Redesigning a nanobody against a Variovorax Imm45 protein

A tryptophan on a short helix is the landmark of this binding site, with a methionine and a tyrosine in the loop that follows it and a strand nearby. The target is an Imm45 family immunity protein from an unclassified Variovorax, possibly just one domain of it, and the binder is a nanobody.

Target sequence: MEFWKKLNDYSNEYVKCGAVLRVPSVEKNRENWYREDIVDLMVFYAGAAFKDAACGLICISGHKAGRINATFPLESGDGNGNGLRRDWLISNWNRWVYMEGDINDVWIRDPEPVQSMPSVFLEKRD

Starting nanobody: EVQLVESGGGLVQPGGSLRLSCAASGGTYSFTVMGWFRQAPGKEREFVAAINRFSDSTAYADSVKGRFTISADNSKNTAYLQMNSLKPEDTAVYYCAKLGAKGWDDWGQGTLVTVSS

Co-folded model of the target and the binder:
């Protein structure tokens, strides 16, 4: 909770690659209980692999983890591949990401900080 | 540039079904959203359905909800529009497009659907 905030309340002009958007799932598995109530989508640089794309979203949770969710046009980016314009993302959410979703249900956190090294790596300092 | 080609139109009686296809080729296909529109004689082009081809998120015009289903097959770069319970009011030229930075672009040439007794 402390590091999640509503996307609408996010103050930075750009959402950096590595940031995560948390959204309610829009999938329904009518017969089965394989529903995932929440989908986490990470901002990634798509321009190396996809012509005319800036950043995109890749799913990092649930049964779709590792699958691209969206790629966004060059106008959505900062011109350098480092981030996605926050205002563009909000304005284009229902056309590009989840057409029946509600942007007010989207939460964001900044990229994960570098984790502590395993102790075996630190043993070799001298 | 993506080239989109529609197919599957034809003449069908009220209550019948048709499946339209929109095949994408050319370009380096990073686009996410495909959509269907239609234009009846003397009317403006209207939105029918759209799909985010990666997530399968969809949207439909109210006039077709429950009767039409959009889907995508990414292995064929193709979107489909399954049209059931067709009505004379569904008679139109159906166009597909992709969502670009400035709105819908790369329109196909269209396929005619006629629903008549």
């Amino acid at each position: 909770m402390e590091f999640w905030k509503k996307l609408n309340d996010y103050s930075n002009e750009y959402v950096k690659c590595g940031a995560v958007l948390r959204v309610p799932s829009v999938e329904k598995n009518r017969e089965n209980w394989y529903r995932e109530d929440i989908v986490d989508l990470m901002v990634f640089y798509a321009g190396a692999a996809f012509k005319d794309a800036a950043c995109g979203l890749i799913c990092i949770s649930g049964h779709k983890a590792g699958r691209i969710n969206a790629t966004f046009p060059l106008e959505s980016g900062d011109g350098n591949g480092n981030g996605l314009r926050r205002d563009w993302l909000i304005s284009n959410w229902n056309r590009w990401v989840y057409m029946e979703g509600d942007i007010n249900d989207v939460w964001i956190r900044d990229p994960e900080p570098v984790q502590s090294m395993p102790s075996v790596f630190l043993e070799k300092r001298d | 540039e993506v080239q989109l080609v529609e197919s599957g139109g034809g003449l069908v009686q009220p209550g019948g079904s048709l499946r339209l296809s929109c095949a994408a080729s050319g370009g380096t296909y990073s686009f996410t959203v495909m959509g269907w529109f239609r234009q009846a004689p003397g009317k403006e082009r209207e939105f029918v359905a759209a799909i985010n081809r990666f997530s399968d998120s969809t949207a439909y015009a109210d006039s077709v909800k429950g009767r039409f289903t959009i889907s995508a097959d990414n292995s064929k770069n193709t979107a489909y529009l399954q049209m059931n319970s067709l009505k004379p009011e569904d008679t139109a030229v159906y166009y597909c497009a992709k969502l670009g930075a400035k709105g819908w672009d790369d329109w196909g040439q269209g396929t005619l659907v006629t629903v008549s007794s």

All structures and binding effects here are computed rather than measured, so any of them may be mistaken. Residues are numbered sequentially along each chain, not by an antibody scheme. Each round makes substitutions in the reference, meaning the best design so far, and is judged against it.

Round 1. Asn52 to Trp in CDR2, together with Gly100 to Arg in CDR3, is computed to be strongly unfavorable. In the reference, Asn52 hydrogen bonds to the target backbone at Asn69, Trp96 and Val97, while Gly100 only grazes the target's Trp96. The variant cannot be placed reliably on the target. An indole probably cannot fit where the small amide does, though the arginine may contribute too.

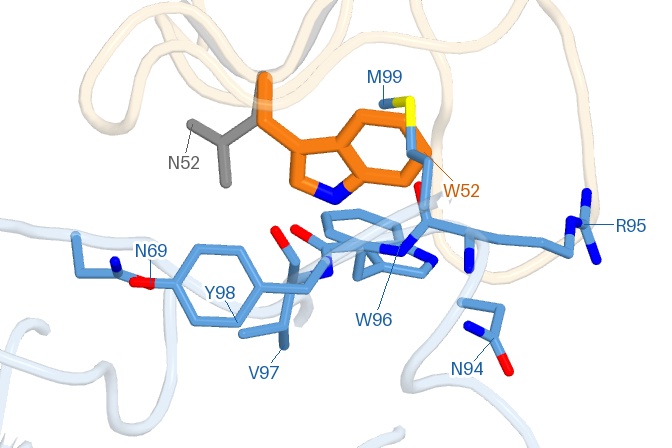
Asn52 to Trp, overlaid on the earlier pose near target Asn69, Trp96 and Val97, with the old side chain gray, the new one orange and target residues blue. Each close-up shows one of several predicted models, with close polar atoms joined by dashes; only those that persist from model to model count as bonds in the text.

Round 2. Thr28 to Ser and Phe31 to Thr in CDR1, with Ser57 to His in CDR2, give a much poorer predicted binder. Thr28 normally rests against the target's Lys51, and Ser57 lies against its Tyr98 while hydrogen bonding to the backbone of its Met99. Phe31 has no lasting target contact, though it might support its own loop. No trustworthy pose emerges, and the three effects cannot be separated.

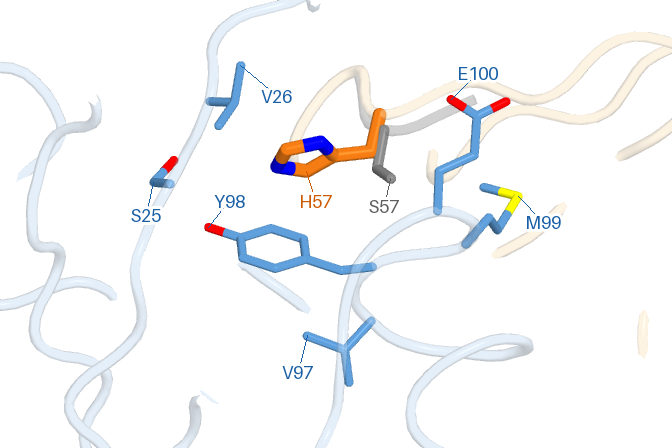
Ser57 to His beside target Val97, Tyr98, Met99 and Glu100.

Round 3. Thr28 to Gln, on its own, is predicted to stabilize the complex. The glutamine keeps the contact with the target's Lys51 and adds a backbone-to-backbone hydrogen bond with it, while the binder's Ser30 settles against target Thr71. Since the new bond uses the main chain, the likely explanation is that removing threonine's beta branch lets CDR1 lie closer to the target. Gln28 is carried forward.

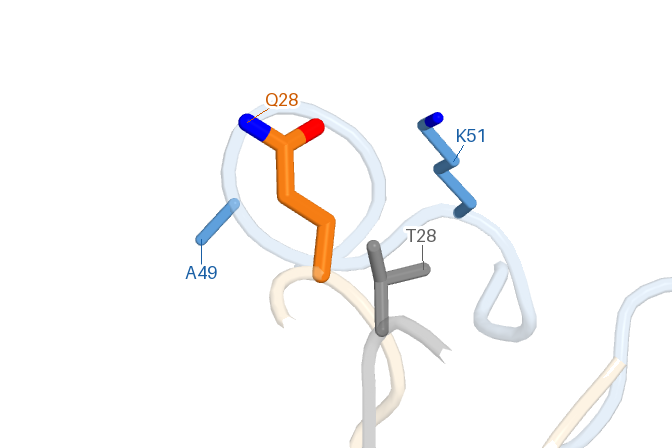
Thr28 to Gln with target Ala49 and Lys51.

Round 4. For Ser30 to Tyr, Thr32 to Gln and Gly100 to Ser, the predicted effect is strongly negative. Ser30 hydrogen bonds to the target's Asp52 and Thr71, whereas tyrosine retains only the contact with its Phe50. Gln32 still reaches the backbone of target Thr71 but loses threonine's bond to that side chain, and Ser100 remains marginal. The binder's Gln28 also loses its backbone bond and Tyr29 its target contacts. New contacts with target Glu100 apparently cannot offset this loosening of CDR1.

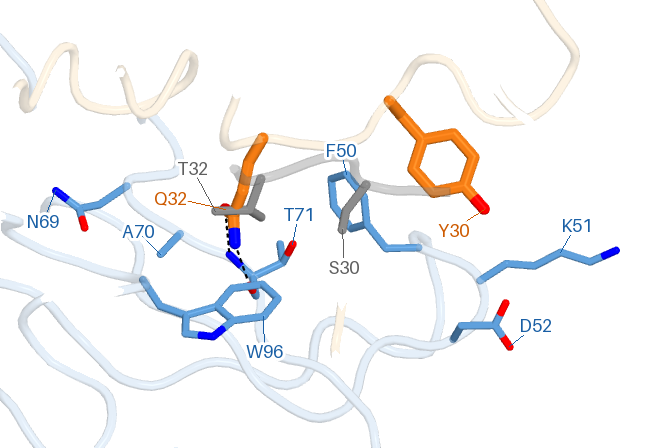
Thr32 to Gln and Ser30 to Tyr among target Phe50, Asp52, Thr71 and Trp96.

Round 5. With Asn52 to Tyr alone, the nanobody is predicted to bind far more weakly. The asparagine bonds to the target backbone at Asn69 and Trp96, and its replacement leaves no dependable pose. This isolates the position as round 1 could not. Both aromatic results suggest that a compact polar group is needed between the target's strand and helix.

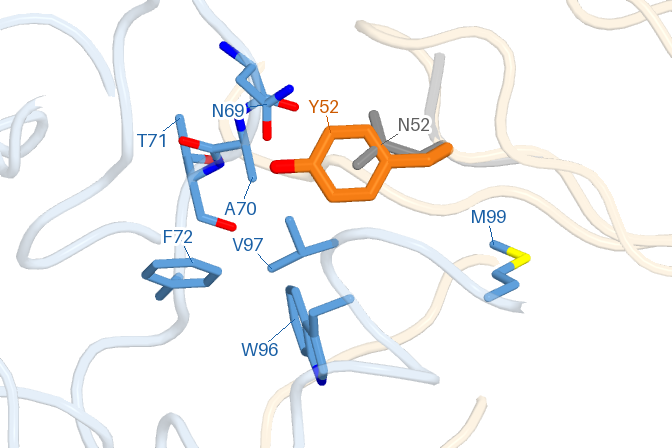
Asn52 to Tyr, overlaid on the earlier pose near target Asn69, Thr71 and Trp96.

Round 6. Gln28 to Arg with Ser55 to Phe is predicted to destabilize the complex severely. Arg28 gives up the bond to the target's Lys51 and merely brushes its Phe50. Ser55 in CDR2 has little contact to lose, and Phe55 gains the target's Val23, Val39, Val97 and Tyr98. But the binder moves, with its Phe54 meeting target Val39, Leu41 and Cys59 while Tyr29 and Ser30 lose contacts. The extra hydrophobic burial seems to come at the expense of CDR1.

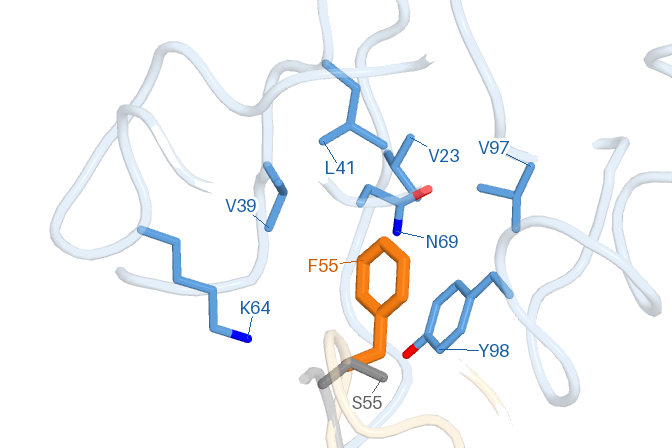
Ser55 to Phe near target Val23, Val39, Val97 and Tyr98, with the old binder overlaid on the new pose.

Round 7. Thr32 to Ile is computed to be highly unfavorable. The threonine sits against the target's Ala70 and Trp96 and hydrogen bonds to both the backbone and side chain of its Thr71. With isoleucine, no convincing pose is found. Both residues are beta-branched, so the missing hydroxyl, perhaps along with the added bulk, is the likely cause.

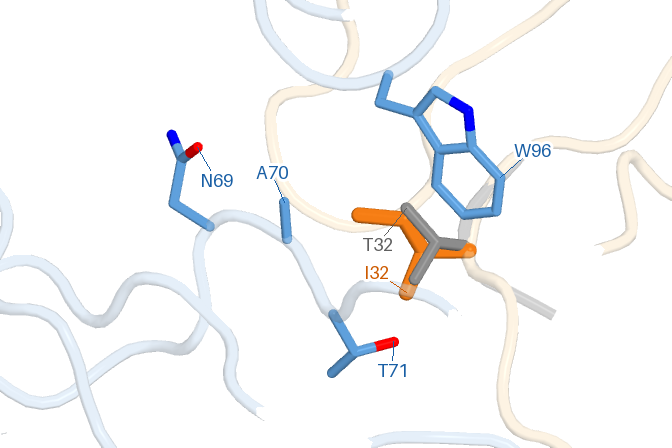
Thr32 to Ile, overlaid on the earlier pose by target Ala70, Thr71 and Trp96.

Round 8. Combining Ser30 to Tyr, Ser55 to Asn and Ala59 to Leu yields a better predicted binder. Asn55 reaches further than serine, hydrogen bonding to the target's Asn69 and Val97 backbone and leaning on its Tyr98. Leu59 keeps alanine's contact with target Met99 and extends to Glu100. As in round 4, Tyr30 touches only target Phe50, and the binder's Gln28 lets go of Lys51. The CDR2 gains plausibly outweigh the CDR1 losses, although no substitution is tested separately. All three enter the reference.

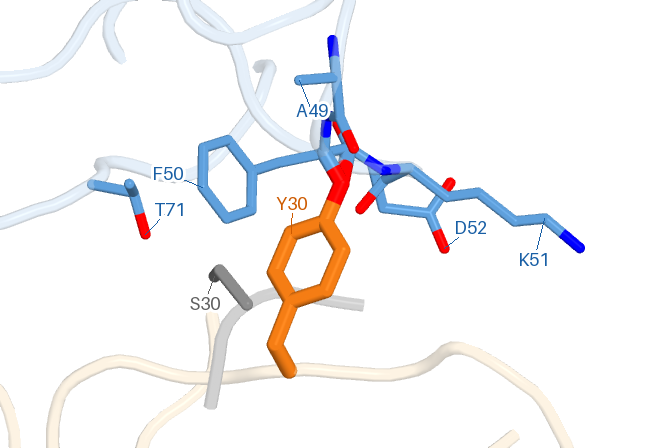
Ser30 to Tyr with target Phe50, Lys51, Asp52 and Thr71.

Round 9. Lys102 to Glu in CDR3 leaves predicted binding essentially unchanged. Neither side chain makes a persistent target contact, which probably explains why reversing the charge matters so little. The binder's Asn52 picks up a bond to the backbone of target Val97 without evident benefit. The reference keeps Lys102.

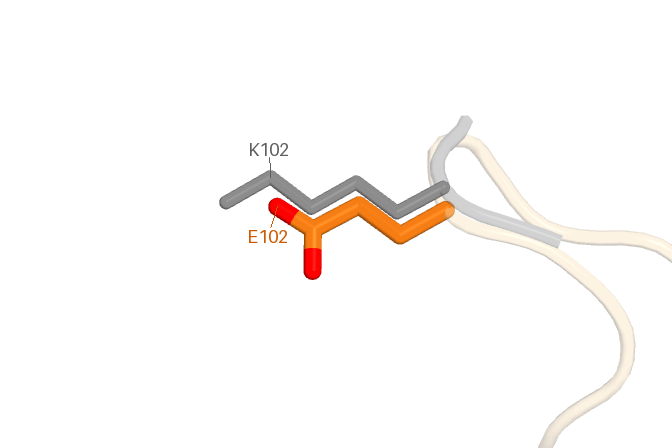
Lys102 to Glu, with no target residue near enough to draw.

Round 10. The predicted effect of Phe54 to Ile plus Ser57 to Gly is sharply negative. Phe54 covers the target's Ile68, Asn69 and Ala70, and Ser57 links to its Tyr98 and Met99. The variant has no well-defined placement. Losing a flat ring could spoil the fit over the strand, while glycine removes a hydroxyl and may loosen CDR2. Either could be responsible.

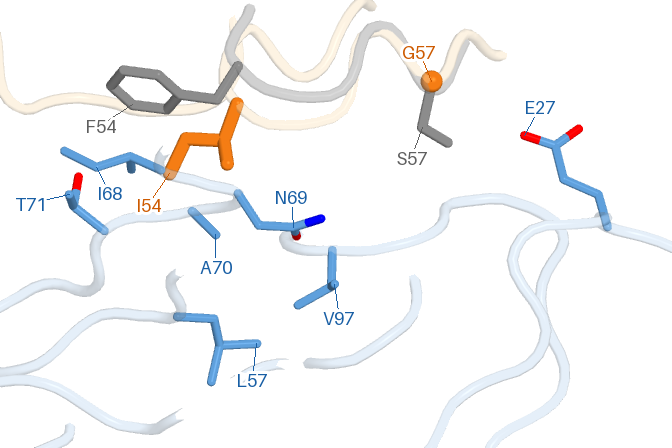
Phe54 to Ile and Ser57 to Gly, overlaid on the earlier pose near target Ile68, Asn69, Ala70 and Val97.

Round 11. Gln28 to Thr, Tyr30 to Ser and Ser57 to Ala together make a poorer predicted binder. Gln28 is already disengaged in this reference, and Thr28 only skims the target's Lys51. Ser30 keeps the contact with target Phe50 and adds a bond from its backbone to Thr71. Ala57 still touches target Tyr98 but cannot bond to the Met99 backbone, the clearest loss in the set.

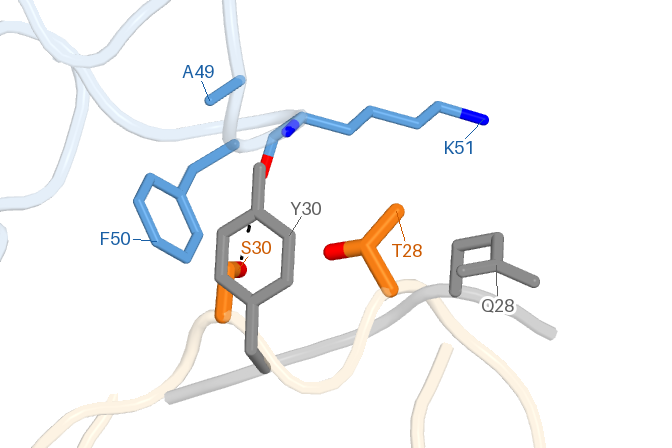
Tyr30 to Ser and Gln28 to Thr beside target Ala49, Phe50 and Lys51.

Round 12. A variant with Gln28 to Thr, Ser57 to Ala and Lys102 to Glu is predicted to bind much more weakly. Positions 28 and 102 make no lasting target contact before or after, while Ala57 again lacks the bond to the backbone of target Met99. That points toward the serine hydroxyl, but Thr28 accompanies Ala57 both times and could act through loop shape.

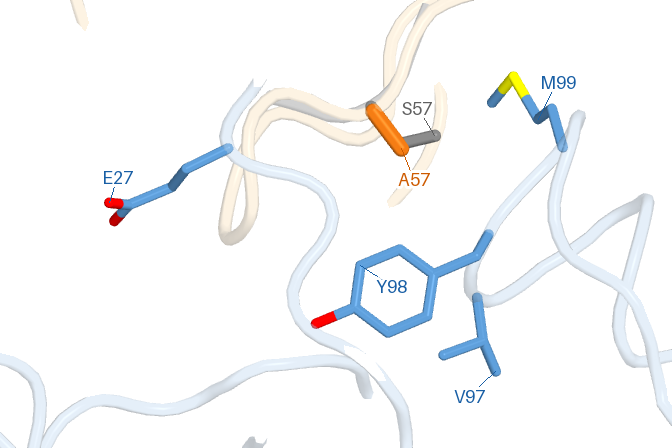
Ser57 to Ala near target Val97, Tyr98 and Met99.

Round 13. Gly103 to Trp in CDR3 is predicted to destabilize the complex greatly. The glycine lies just within reach of the target's Arg95, and the tryptophan variant finds no reliable pose. So slight a contact explains little. The ring may lack room, or the loop may need glycine's backbone freedom.

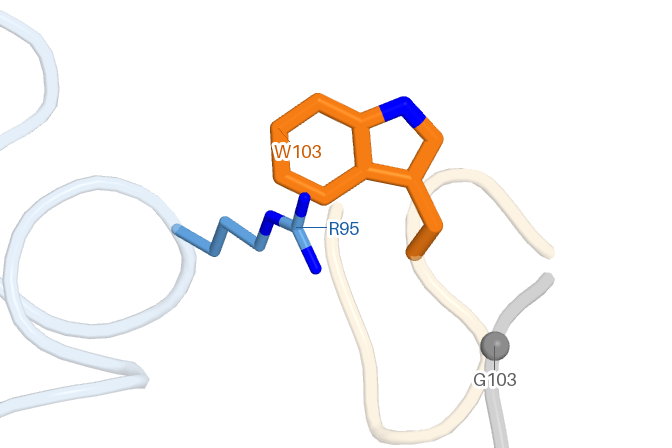
Gly103 to Trp next to target Arg95.

Round 14. Tyr30 to Ile is computed to be very unfavorable. Both residues touch the target's Phe50, but with isoleucine the binder shifts position. The contacts alone do not account for the drop. Possibly a beta-branched side chain fits this part of CDR1 less well than serine or tyrosine does.

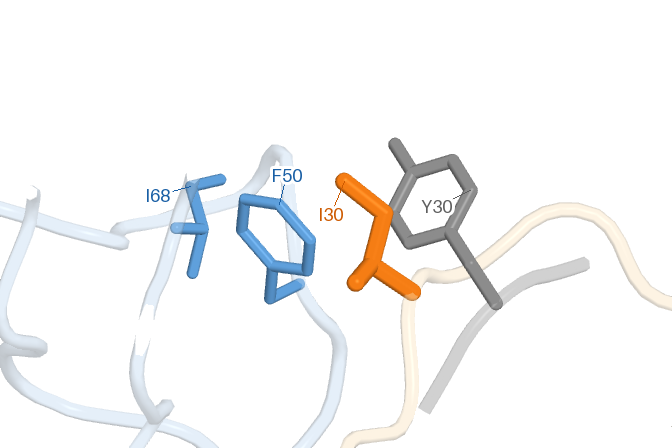
Tyr30 to Ile near target Phe50 and Ile68, with the old binder overlaid on the new pose.

Round 15. For Val33 to Thr in CDR1, the predicted effect is negative. Valine nestles against the target's Trp96 and Met99, and threonine exchanges those contacts for a hydrogen bond to the backbone of its Arg95. Because the side chains are nearly the same shape, this suggests that nonpolar contact is worth more here than an added bond.

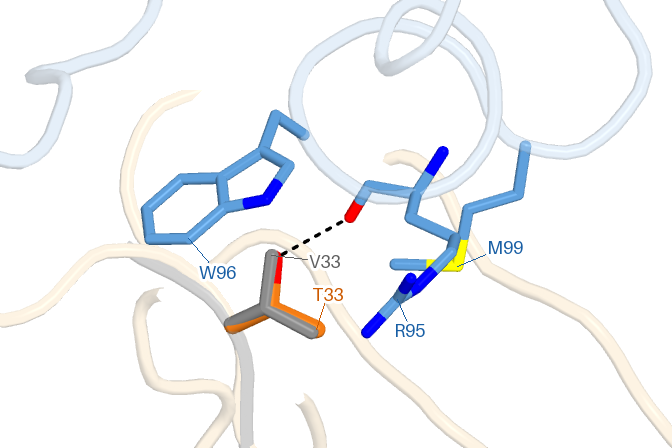
Val33 to Thr with target Arg95, Trp96 and Met99.

Round 16. Ala50 to Lys, at the start of CDR2, produces a far poorer predicted binder. Alanine's methyl group sits against the target's Met99, and with lysine the complex cannot be modelled with confidence. A long, charged side chain is probably hard to accommodate against that methionine.

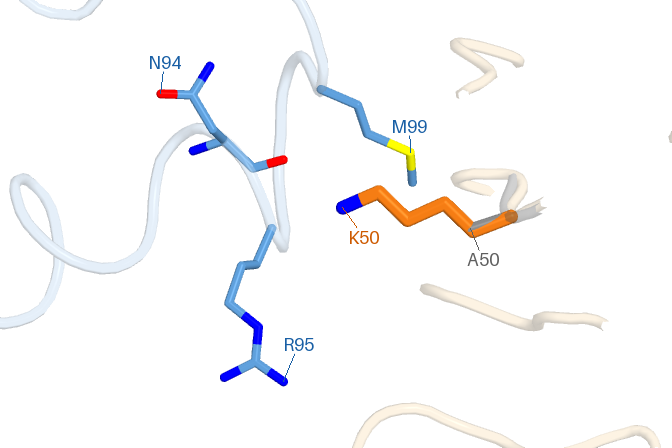
Ala50 to Lys, overlaid on the earlier pose near target Asn94, Arg95 and Met99.

Round 17. With Tyr30 to Ser and Lys102 to Glu, the nanobody is predicted to bind more tightly. Ser30 keeps the contact with the target's Phe50 and restores hydrogen bonds to its Asp52 and Thr71. The binder's Gln28 regains target Lys51, backbone bond included, and Tyr29 returns to Asp52. Glu102 stays clear of the target and was neutral alone in round 9, so the serine probably supplies the gain. Unlike in round 11, it now has Gln28 and Ser57 alongside it. Both substitutions are kept.

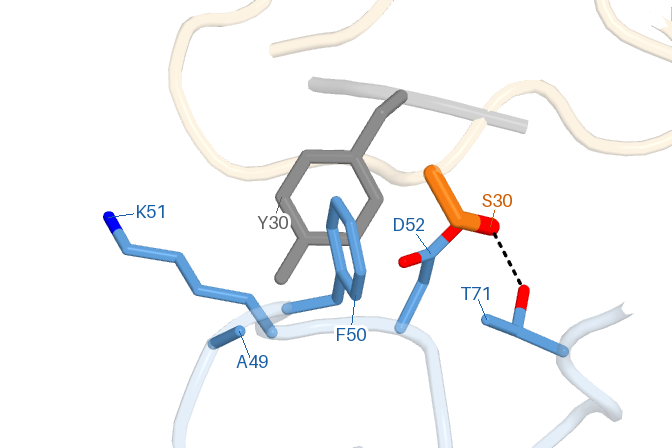
Tyr30 to Ser among target Phe50, Lys51, Asp52 and Thr71.

Round 18. Tyr29 to Trp, Ile51 to Thr and Gly100 to Ile are together computed to be unfavorable. Tyr29 rests on the target's Lys51 and Asp52, but Trp29 holds neither, and the binder's Gln28 and Ser30 lose contacts too. Thr51 and Ile100 make only glancing contact, like the residues they replace, while the binder's Glu102 comes near the like-charged target Glu75. Disruption of CDR1 is a plausible cause, though it is not isolated.

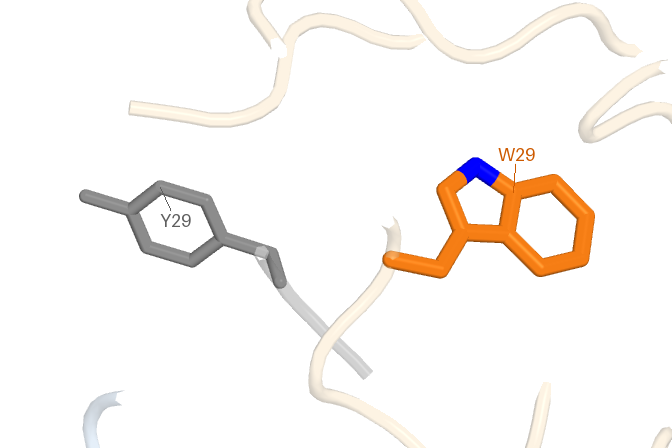
Tyr29 to Trp, with the old binder overlaid on the new pose and no target residue near enough to draw.

The best design overall comes from round 17. It differs from the start by Thr28 to Gln, Ser55 to Asn, Ala59 to Leu and Lys102 to Glu, and is a far better predicted binder, with a confidently modelled interface.

Final nanobody: EVQLVESGGGLVQPGGSLRLSCAASGGQYSFTVMGWFRQAPGKEREFVAAINRFNDSTLYADSVKGRFTISADNSKNTAYLQMNSLKPEDTAVYYCAKLGAEGWDDWGQGTLVTVSS

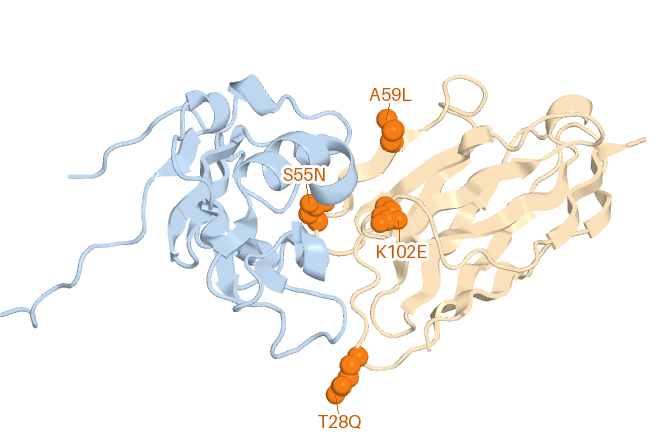
The whole final complex, with the target pale blue, the binder pale orange and side chains that differ from the start as orange spheres.

Against this target, the predictions favor compact polar side chains wherever the binder meets exposed backbone or the strand around Thr71. In CDR1 that means Ser30 and Thr32, with Gln28 and Tyr29 along the target's Lys51 and Asp52. In CDR2 it means Asn52 and, on evidence from combined substitutions only, Asn55 and Ser57, which bond to the target's Asn69 and its stretch from Trp96 to Met99.

The target's Trp96 and Met99 appear to want closely fitting nonpolar partners: the binder's Val33, a small Ala50, and probably Leu59. The binder's Phe54 covers target Ile68, while its Leu99 and Ala101, never varied here, complete the interface. Position 102 tolerates either charge tried.

The predictions argue against aromatic rings at binder positions 52 and 103, isoleucine at 30 or 32, threonine at 33 and lysine at 50. They also disfavor trading the CDR1 hydrogen bonds for hydrophobic contact that moves the nanobody out of place.